The target, a CheW-like domain-containing protein from Planctomycetota (possibly one domain of it): MDSEYLVVFAIEKQRFAVRHTAVERIIRAVEITPLPSAPEIILGVINVQGKILPVINIRKRLRLTEKEIDVGDKLIILNTKKRTVMIIADTIEGVIRGEDIIPARDIAKNIDAIQGILKVNDDLTFICDIEKFLSSAEEEALERAEGSIK

The starting design, a 63-residue minibinder: GVKLSKEQEEKFNKLKKEMEEKYGKVEKFSNDQGVEFLVKARKNAKSEKEADEIFELMLEKLQ

A model of the two together, with the target as the first chain:
């Protein structure tokens, strides 16, 4: 039975979460290397201990205001069913237990990557479906771009 | 509080020691360190239930 704990992070004063089982590691921001021919949703790649990992433009996926990566930002390394990816957060807010989650179809129906909302007191946290961070077409385009490295 | 078996308490203490070796002794872990502790607990547990129980002890004692 899956753990109910969620890793919470913030982007532009909005709180988001992913299931903790998806989180491989959190590291401080480093420079992103552009990946030629990558789909637009991909900011580039980062070499993490010899593995080249793609960085998803999560702000674009979540329809937030875009900004450049900053030294104070955090990179969250996530394991999807198909691959390991990275997203950028402004801050890590910690771990919370996911109880009484409101399904996204009731509120945030225009964003496929949001699967639920958690309300704690007056704070809302948007629970992400990491499997929806890349479309099938984006996955295929990324695979092609990665194959062009060397 | 969280009630753990002796074996689970030993796993908690080992993870706490590992974190202290990396970051120094603290009364409370930062948010980043709490996430790191949870990831380590998951990797060292026999089940997700055990990982949650070890993490809950961290929440009680170190957050």
């Amino acid at each position: 039975m899956d753990s109910e704990y969620l890793v919470v992070f913030a982007i532009e004063k909005q709180r988001f979460a992913v299931r903790h089982t998806a989180v491989e590691r959190i590291i401080r921001a480093v420079e992103i290397t552009p990946l030629p021919s990558a789909p637009e949703i991909i900011l580039g790649v980062i070499n993490v201990q010899g593995k080249i990992l793609p960085v998803i433009n999560i702000r674009k996926r979540l329809r937030l205001t875009e900004k450049e990566i900053d030294v104070g930002d955090k990179l969250i390394i996530l394991n999807t069913k198909k691959r390991t990816v990275m997203i950028i957060a402004d801050t890590i807010e910690g771990v919370i237990r996911g109880e009484d989650i409101i399904p996204a179809r009731d509120i945030a129906k225009n964003i496929d990557a949001i699967q639920g909302i958690l309300k704690v007191n007056d704070d809302l946290t948007f629970i992400c479906d990491i499997e929806k961070f890349l479309s099938s077409a984006e996955e295929e385009a990324l695979e092609r771009a990665e194959g062009s490295i060397k | 509080g969280v009630k753990l078996s002796k074996e689970q308490e030993e796993k908690f203490n080992k993870l706490k020691k590992e974190m202290e070796e990396k970051y120094g002794k603290v009364e409370k872990f930062s948010n980043d360190q709490g996430v790191e502790f949870l990831v380590k607990a998951r990797k060292n547990a026999k089940s997700e239930k055990e990982a949650d129980e070890i993490f809950e002890l961290m929440l009680e004692k170190l957050q």

The site centred on the target's strands, which supplied Tyr5, Val7, Glu24, Ile26, Lys74, Ile92 to Val95 and Arg97. Beside them lay the helical His20 to Ala22 and the loop residue Val23. The binder met this surface with its second and third helices, and every residue numbered from 31 to 59 below is the binder's. All structures and binding effects described here come from prediction, and none was measured. Each trial was compared with the parent, the best design up to that point.

Trial 1 combined Gly34Lys in helix 2 with Asp52Glu and Ile54Leu in helix 3. Of the old residues, only Asp52 consistently reached the target, hydrogen-bonding to Ser3 and resting against Tyr5. Computed binding went up, and this design became the parent. Glu52 kept the Tyr5 contact but bonded to the target's His20 instead, while the binder's Glu48 came to lie against Thr21. Lys34 and Leu54 made no lasting contacts. Glutamate's longer reach may have helped, as may a steadier helix without glycine, but the three edits cannot be credited separately.

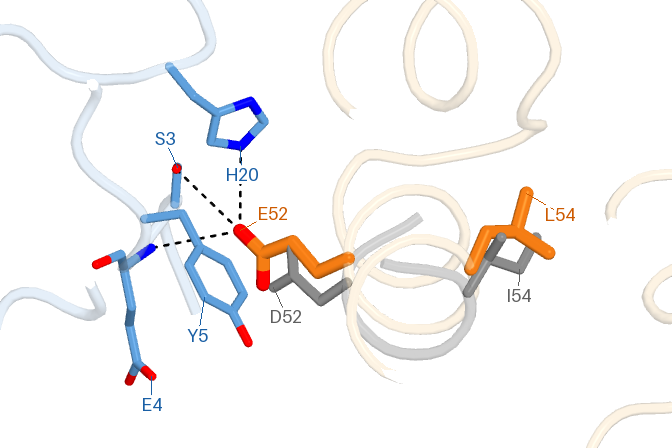
Asp52Glu and Ile54Leu with target Ser3, Glu4, Tyr5 and His20, with old side chains gray, new ones orange and target residues blue. The close-ups each come from a single predicted structure, whose polar contacts are dashed; some don't hold up in repeat predictions, and the text doesn't count them.

Trial 2 made Arg42Trp, Glu48Tyr and Phe55Leu. Arg42 had hydrogen-bonded to the target's His20 and to the backbone at His20 and Val23. Glu48 had touched Thr21, and Phe55 had covered Tyr5 and Val95. Computed binding went down sharply, leaving no reliable placement for the binder. Tryptophan cannot reproduce arginine's spread of hydrogen bonds, which is one plausible cause among three changes.

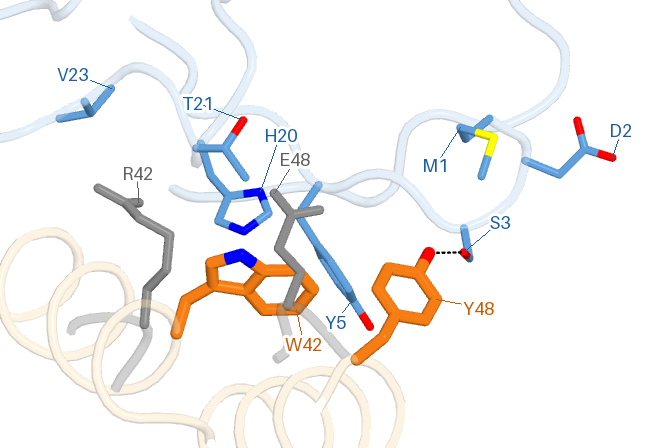
Arg42Trp and Glu48Tyr with target Asp2, Ser3, Tyr5, His20, Thr21 and Val23.

In trial 3 the edits were Lys43Asn, Glu48Trp and Glu56Ile. Lys43 had formed a salt bridge with the target's Glu24, and Glu48 had met Thr21. Glu56 had paired with Arg97 and hydrogen-bonded to Tyr5. The result was a large drop in computed binding, with the complex too uncertain to interpret. Removing two charge pairs at once probably hurt, though the bulky tryptophan may have contributed.

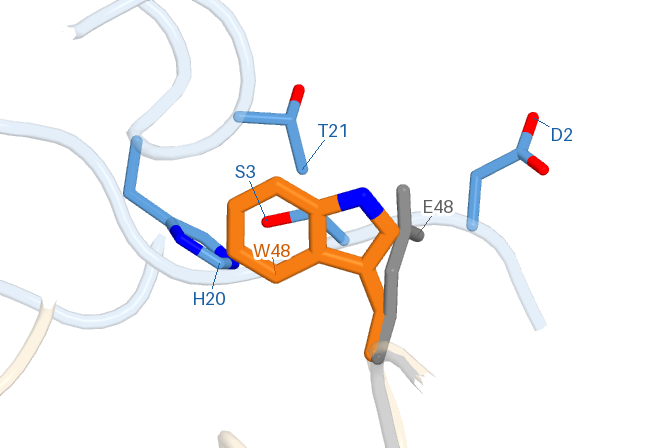
Glu48Trp, laid onto the parent's pose, with target Asp2, Ser3, His20 and Thr21.

Trial 4 changed helix 2 with Val35Gly, Leu38Met and Arg42Lys. Val35 had sat against the target's Val7 and Ile26, Leu38 against His20 and Val95, and Arg42 had held the backbone at His20 and Val23. Computed binding went down steeply, and no dependable bound arrangement emerged. Glycine removes a nonpolar contact and loosens a helix, while lysine keeps arginine's charge without its branched hydrogen-bonding tip. Either could have mattered, as could the methionine.

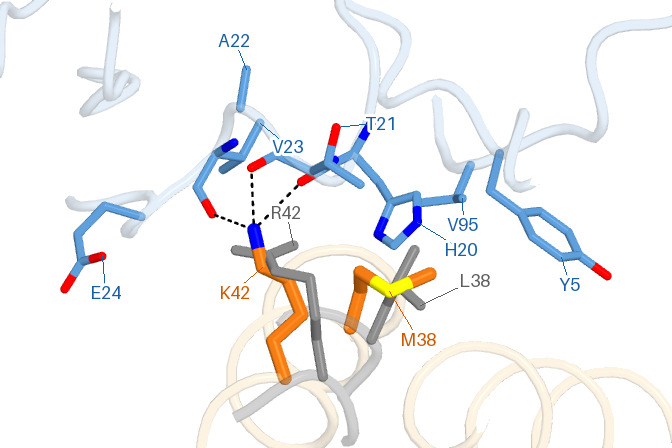
Arg42Lys and Leu38Met with target Tyr5, His20 to Glu24 and Val95.

Trial 5 brought together Leu38Tyr, Phe55Leu and Leu59Ala. Leu38 and Phe55 had shared the target's Val95, also touching His20 and Tyr5 respectively, while Leu59 had only brushed Tyr5. Down went computed binding, by a wide margin, and the binder's position was unresolved. Enlarging one side chain while shrinking two may have spoiled the fit of this nonpolar cluster.

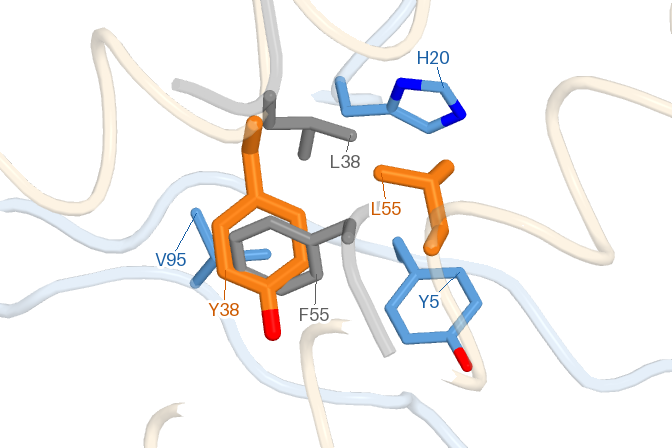
Leu38Tyr and Phe55Leu with target Tyr5, His20 and Val95.

Trial 6 introduced Arg42Trp, Glu48Asp and Leu59Glu, replacing the residues that bonded to the target's His20 and Val23, touched Thr21 and grazed Tyr5, respectively. Computed binding went down heavily. In a shifted pose, Trp42 lay against Tyr5, His20 and Val95 without arginine's hydrogen bonds. Asp48 just reached Asp2, and Glu59 had no regular partner. The binder's Asn31 also lost its backbone bond to the target's Ile92. New nonpolar contacts apparently could not make up for the polar ones lost.

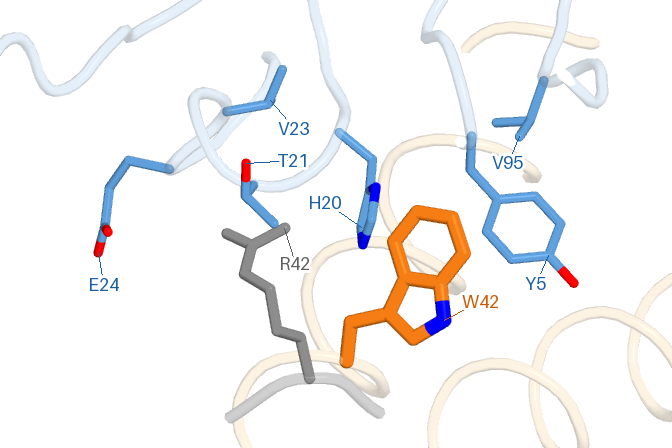
Arg42Trp with target Tyr5, His20, Thr21, Val23, Glu24 and Val95.

Trial 7 was the single edit Glu48Lys in helix 3, where glutamate had leaned on the target's Thr21. Computed binding went up, and the edit was carried forward. Lys48 touched the same threonine, so the contacts alone do not explain the gain. Charge might: the target's acidic Asp2 and Glu4 were nearby, and in the starting design Glu48 had sat close to Asp2. A positive side chain would ease such repulsion even without a salt bridge.

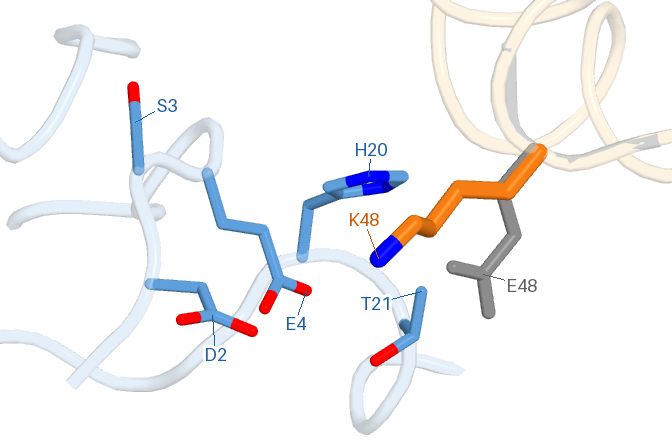
Glu48Lys with target Asp2, Ser3, Glu4, His20 and Thr21.

Trial 8 tested Phe55Trp, at the ring covering the target's Tyr5 and Val95. Computed binding stayed about level, so the parent kept phenylalanine. Trp55 met the same two partners, and the binder's Lys48 gained a salt bridge to the target's Glu4. There seemed to be room for a larger aromatic ring, but little reward for it.

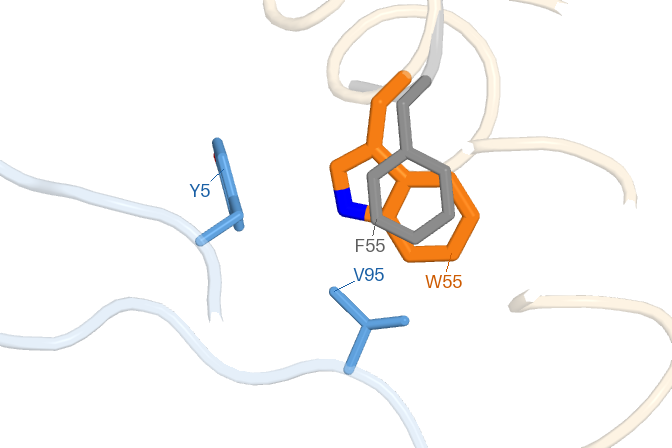
Phe55Trp with target Tyr5 and Val95.

Trial 9 made Ala41Val, at a helix 2 position with no persistent target contact. This time computed binding went up, and Val41 joined the parent. Valine did not engage the target either. Elsewhere, Phe55 exchanged the target's Val95 for His20, Lys48 left Thr21, and Glu52 lost its bond to His20. The extra bulk may have adjusted how the binder's helices sat together, but the contacts offer no clear explanation.

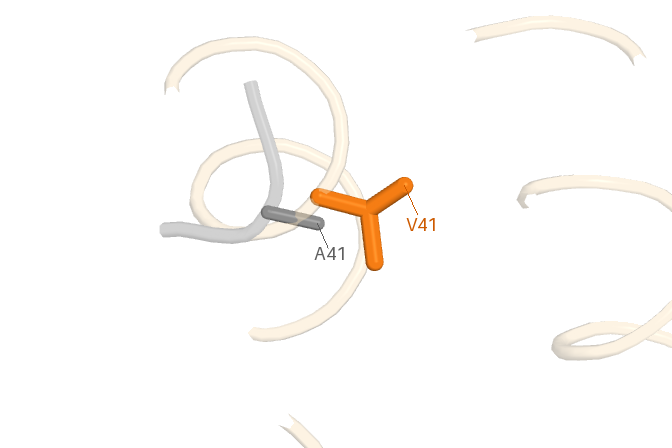
Ala41Val, with no target residue near enough to draw.

In trial 10, Val35Ile added one carbon to the side chain nestled against the target's Val7 and Ile26. A large fall in computed binding followed. Ile35 kept both partners and also reached Gly94 and Val95, so more contacts did not mean a better design. The space was probably already filled by valine, with isoleucine crowding the target's strand.

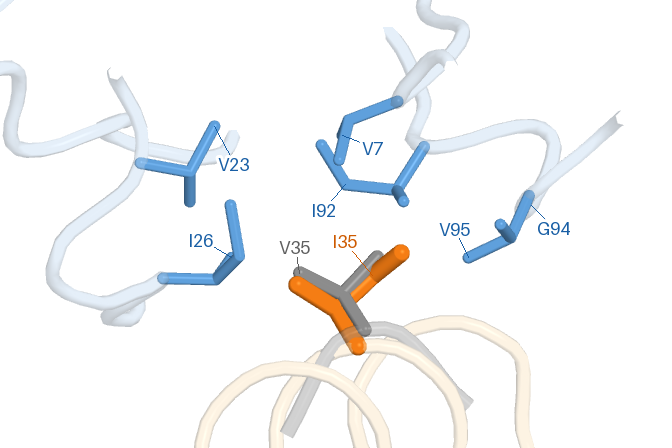
Val35Ile with target Val7, Val23, Ile26, Ile92, Gly94 and Val95.

Trial 11 made Leu38Gln, where leucine had spanned the target's His20 and Val95. Computed binding went far down. Gln38 retained Val95 but lost His20 and formed no hydrogen bond to the target. Covering an amide without giving it a partner costs hydration, a likely penalty on this largely nonpolar patch.

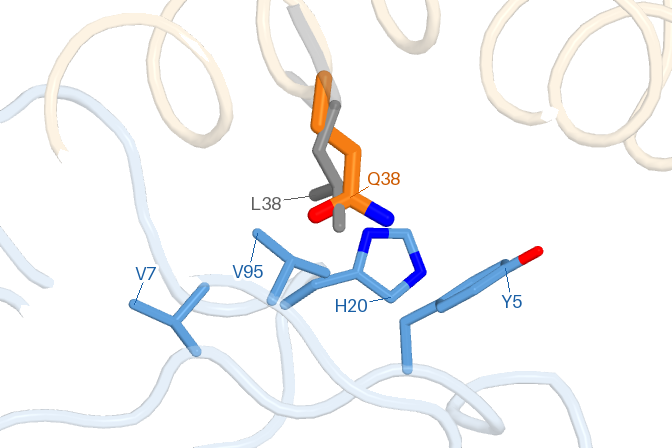
Leu38Gln with target Tyr5, Val7, His20 and Val95.

Trial 12 tried Arg42Ser alone. Arginine had bonded to the target's backbone at His20 and Val23 and lain along His20 and Thr21. The edit sent computed binding down sharply, and the binder could no longer be placed with confidence. Serine is presumably too short to reach those backbone groups, which suggests that Arg42 served as an anchor.

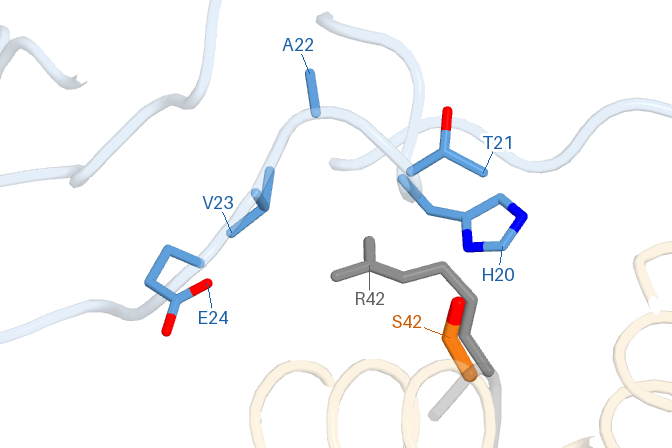
Arg42Ser with target His20, Thr21, Ala22, Val23 and Glu24.

Trial 13 examined Lys34Leu, at a residue that by now skimmed the target's Val95. Computed binding went down. Leu34 made the same glancing contact, so the contacts leave the loss unexplained. Perhaps this marginal position suited a charged side chain better than a nonpolar one that gained little cover.

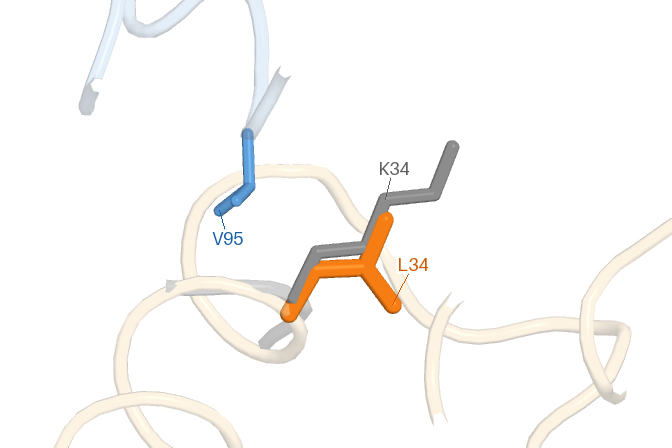
Lys34Leu with target Val95.

Trial 14 joined Asn31Tyr, Leu38Asn and Glu56Leu. Asn31 had hydrogen-bonded to the target's backbone at Ile92 and Glu93, Leu38 had touched His20 and Val95, and Glu56 had engaged Tyr5 and Arg97. Computed binding dropped a long way, without a trustworthy model of the complex. Each edit plausibly removed something useful: an amide matched to a strand's backbone, a nonpolar contact and a salt bridge. Their shares cannot be separated.

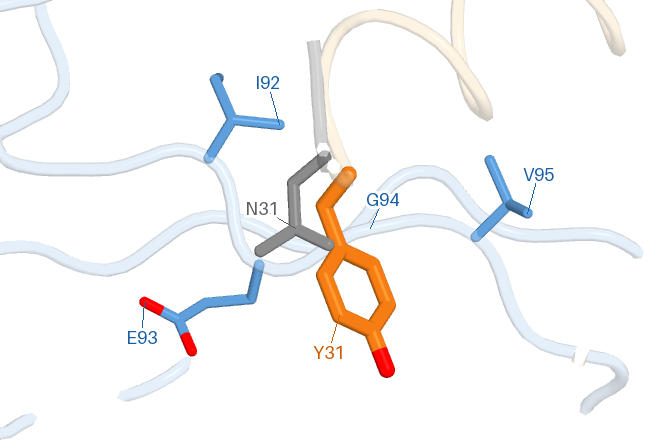
Asn31Tyr, laid onto the parent's pose, with target Ile92, Glu93, Gly94 and Val95.

Trial 15 made Arg42Tyr, at the arginine holding the target's backbone at His20 and Val23. Computed binding went down greatly, and no credible docking remained. Tyrosine offers length and a hydroxyl, but no positive charge and only one hydrogen-bond donor. Together with the serine, tryptophan and lysine designs, this pointed to a need for arginine's guanidinium group, although only serine and tyrosine were tested alone.

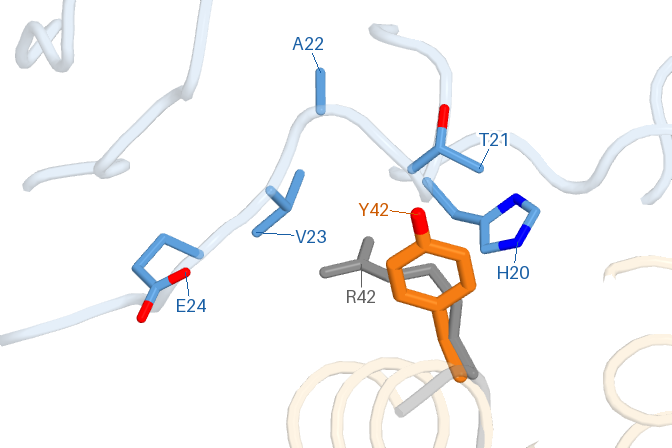
Arg42Tyr with target His20, Thr21, Ala22, Val23 and Glu24.

Trial 16 isolated Leu59Ala. In this parent, the helix 3 leucine rested on the target's Tyr5 and Val95. With alanine, computed binding went down. Ala59 reached only Tyr5, and although Leu38 picked up that tyrosine, Glu52 and Glu56 both lost it, including the hydrogen bond from Glu56. Leucine's bulk probably both covered Val95 and helped seat the helix against Tyr5.

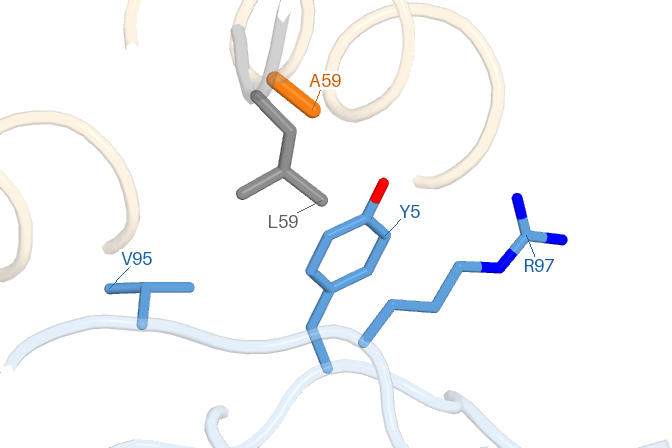
Leu59Ala with target Tyr5, Val95 and Arg97.

Trial 17 combined Lys34Glu, Glu56Met and Leu59Gln. Lys34 had brushed the target's Val95, Glu56 had bonded to Tyr5 and Arg97, and Leu59 had lain on Tyr5 and Val95. Computed binding went down by a large amount. Glu34 gained a hydrogen bond to the Val95 backbone, and Phe55 moved from His20 back to Val95. However, Met56 only grazed Tyr5, and Gln59 made faint contact with leucine's former partners. The lost salt bridge and looser packing likely outweighed the new bond.

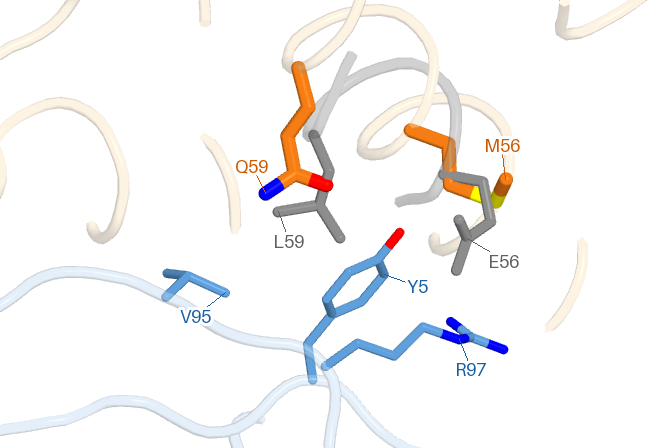
Glu56Met and Leu59Gln with target Tyr5, Val95 and Arg97.

The best design overall was the parent produced by trial 9, carrying Gly34Lys, Ala41Val, Glu48Lys, Asp52Glu and Ile54Leu. Its computed binding was far above that of the start, and its interface was predicted with confidence.

Its sequence: GVKLSKEQEEKFNKLKKEMEEKYGKVEKFSNDQKVEFLVKVRKNAKSKKEAEELFELMLEKLQ

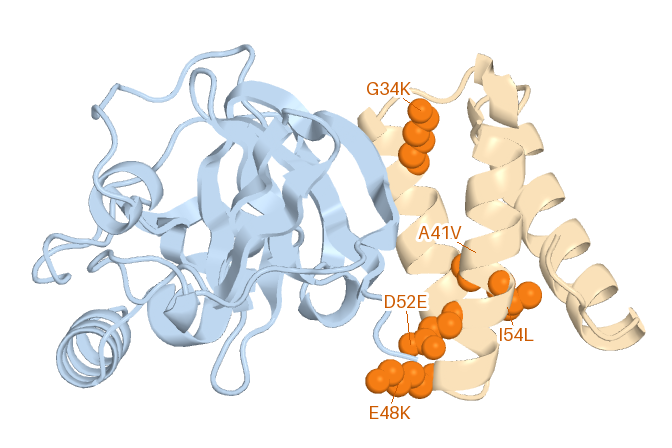
The whole final complex, target pale blue and binder pale orange, with side chains that differ from the start as orange spheres.

For this target, the predictions favor a closely fitted nonpolar centre. That means valine at binder position 35 against the target's Val7 and Ile26, leucine at 38 against His20 and Val95, an aromatic ring at 55 by Tyr5, and leucine at 59 over Tyr5 and Val95. They also favor arginine at 42, bonded to the target's backbone at His20 and Val23. The best model further paired Asn31 with the Ile92 and Glu93 backbone, Asp32 with Lys74, Lys43 with Glu24, and Glu56 with Tyr5 and Arg97, though none of these was tested alone.

The predicted gains came around that centre, from lysine at 48, valine at 41 and the joint change at 34, 52 and 54. The predictions argue against replacing Arg42, enlarging Val35, making Leu38 polar, trimming Leu59, putting leucine at 34, or keeping glutamate at 48 near the target's acidic N-terminus.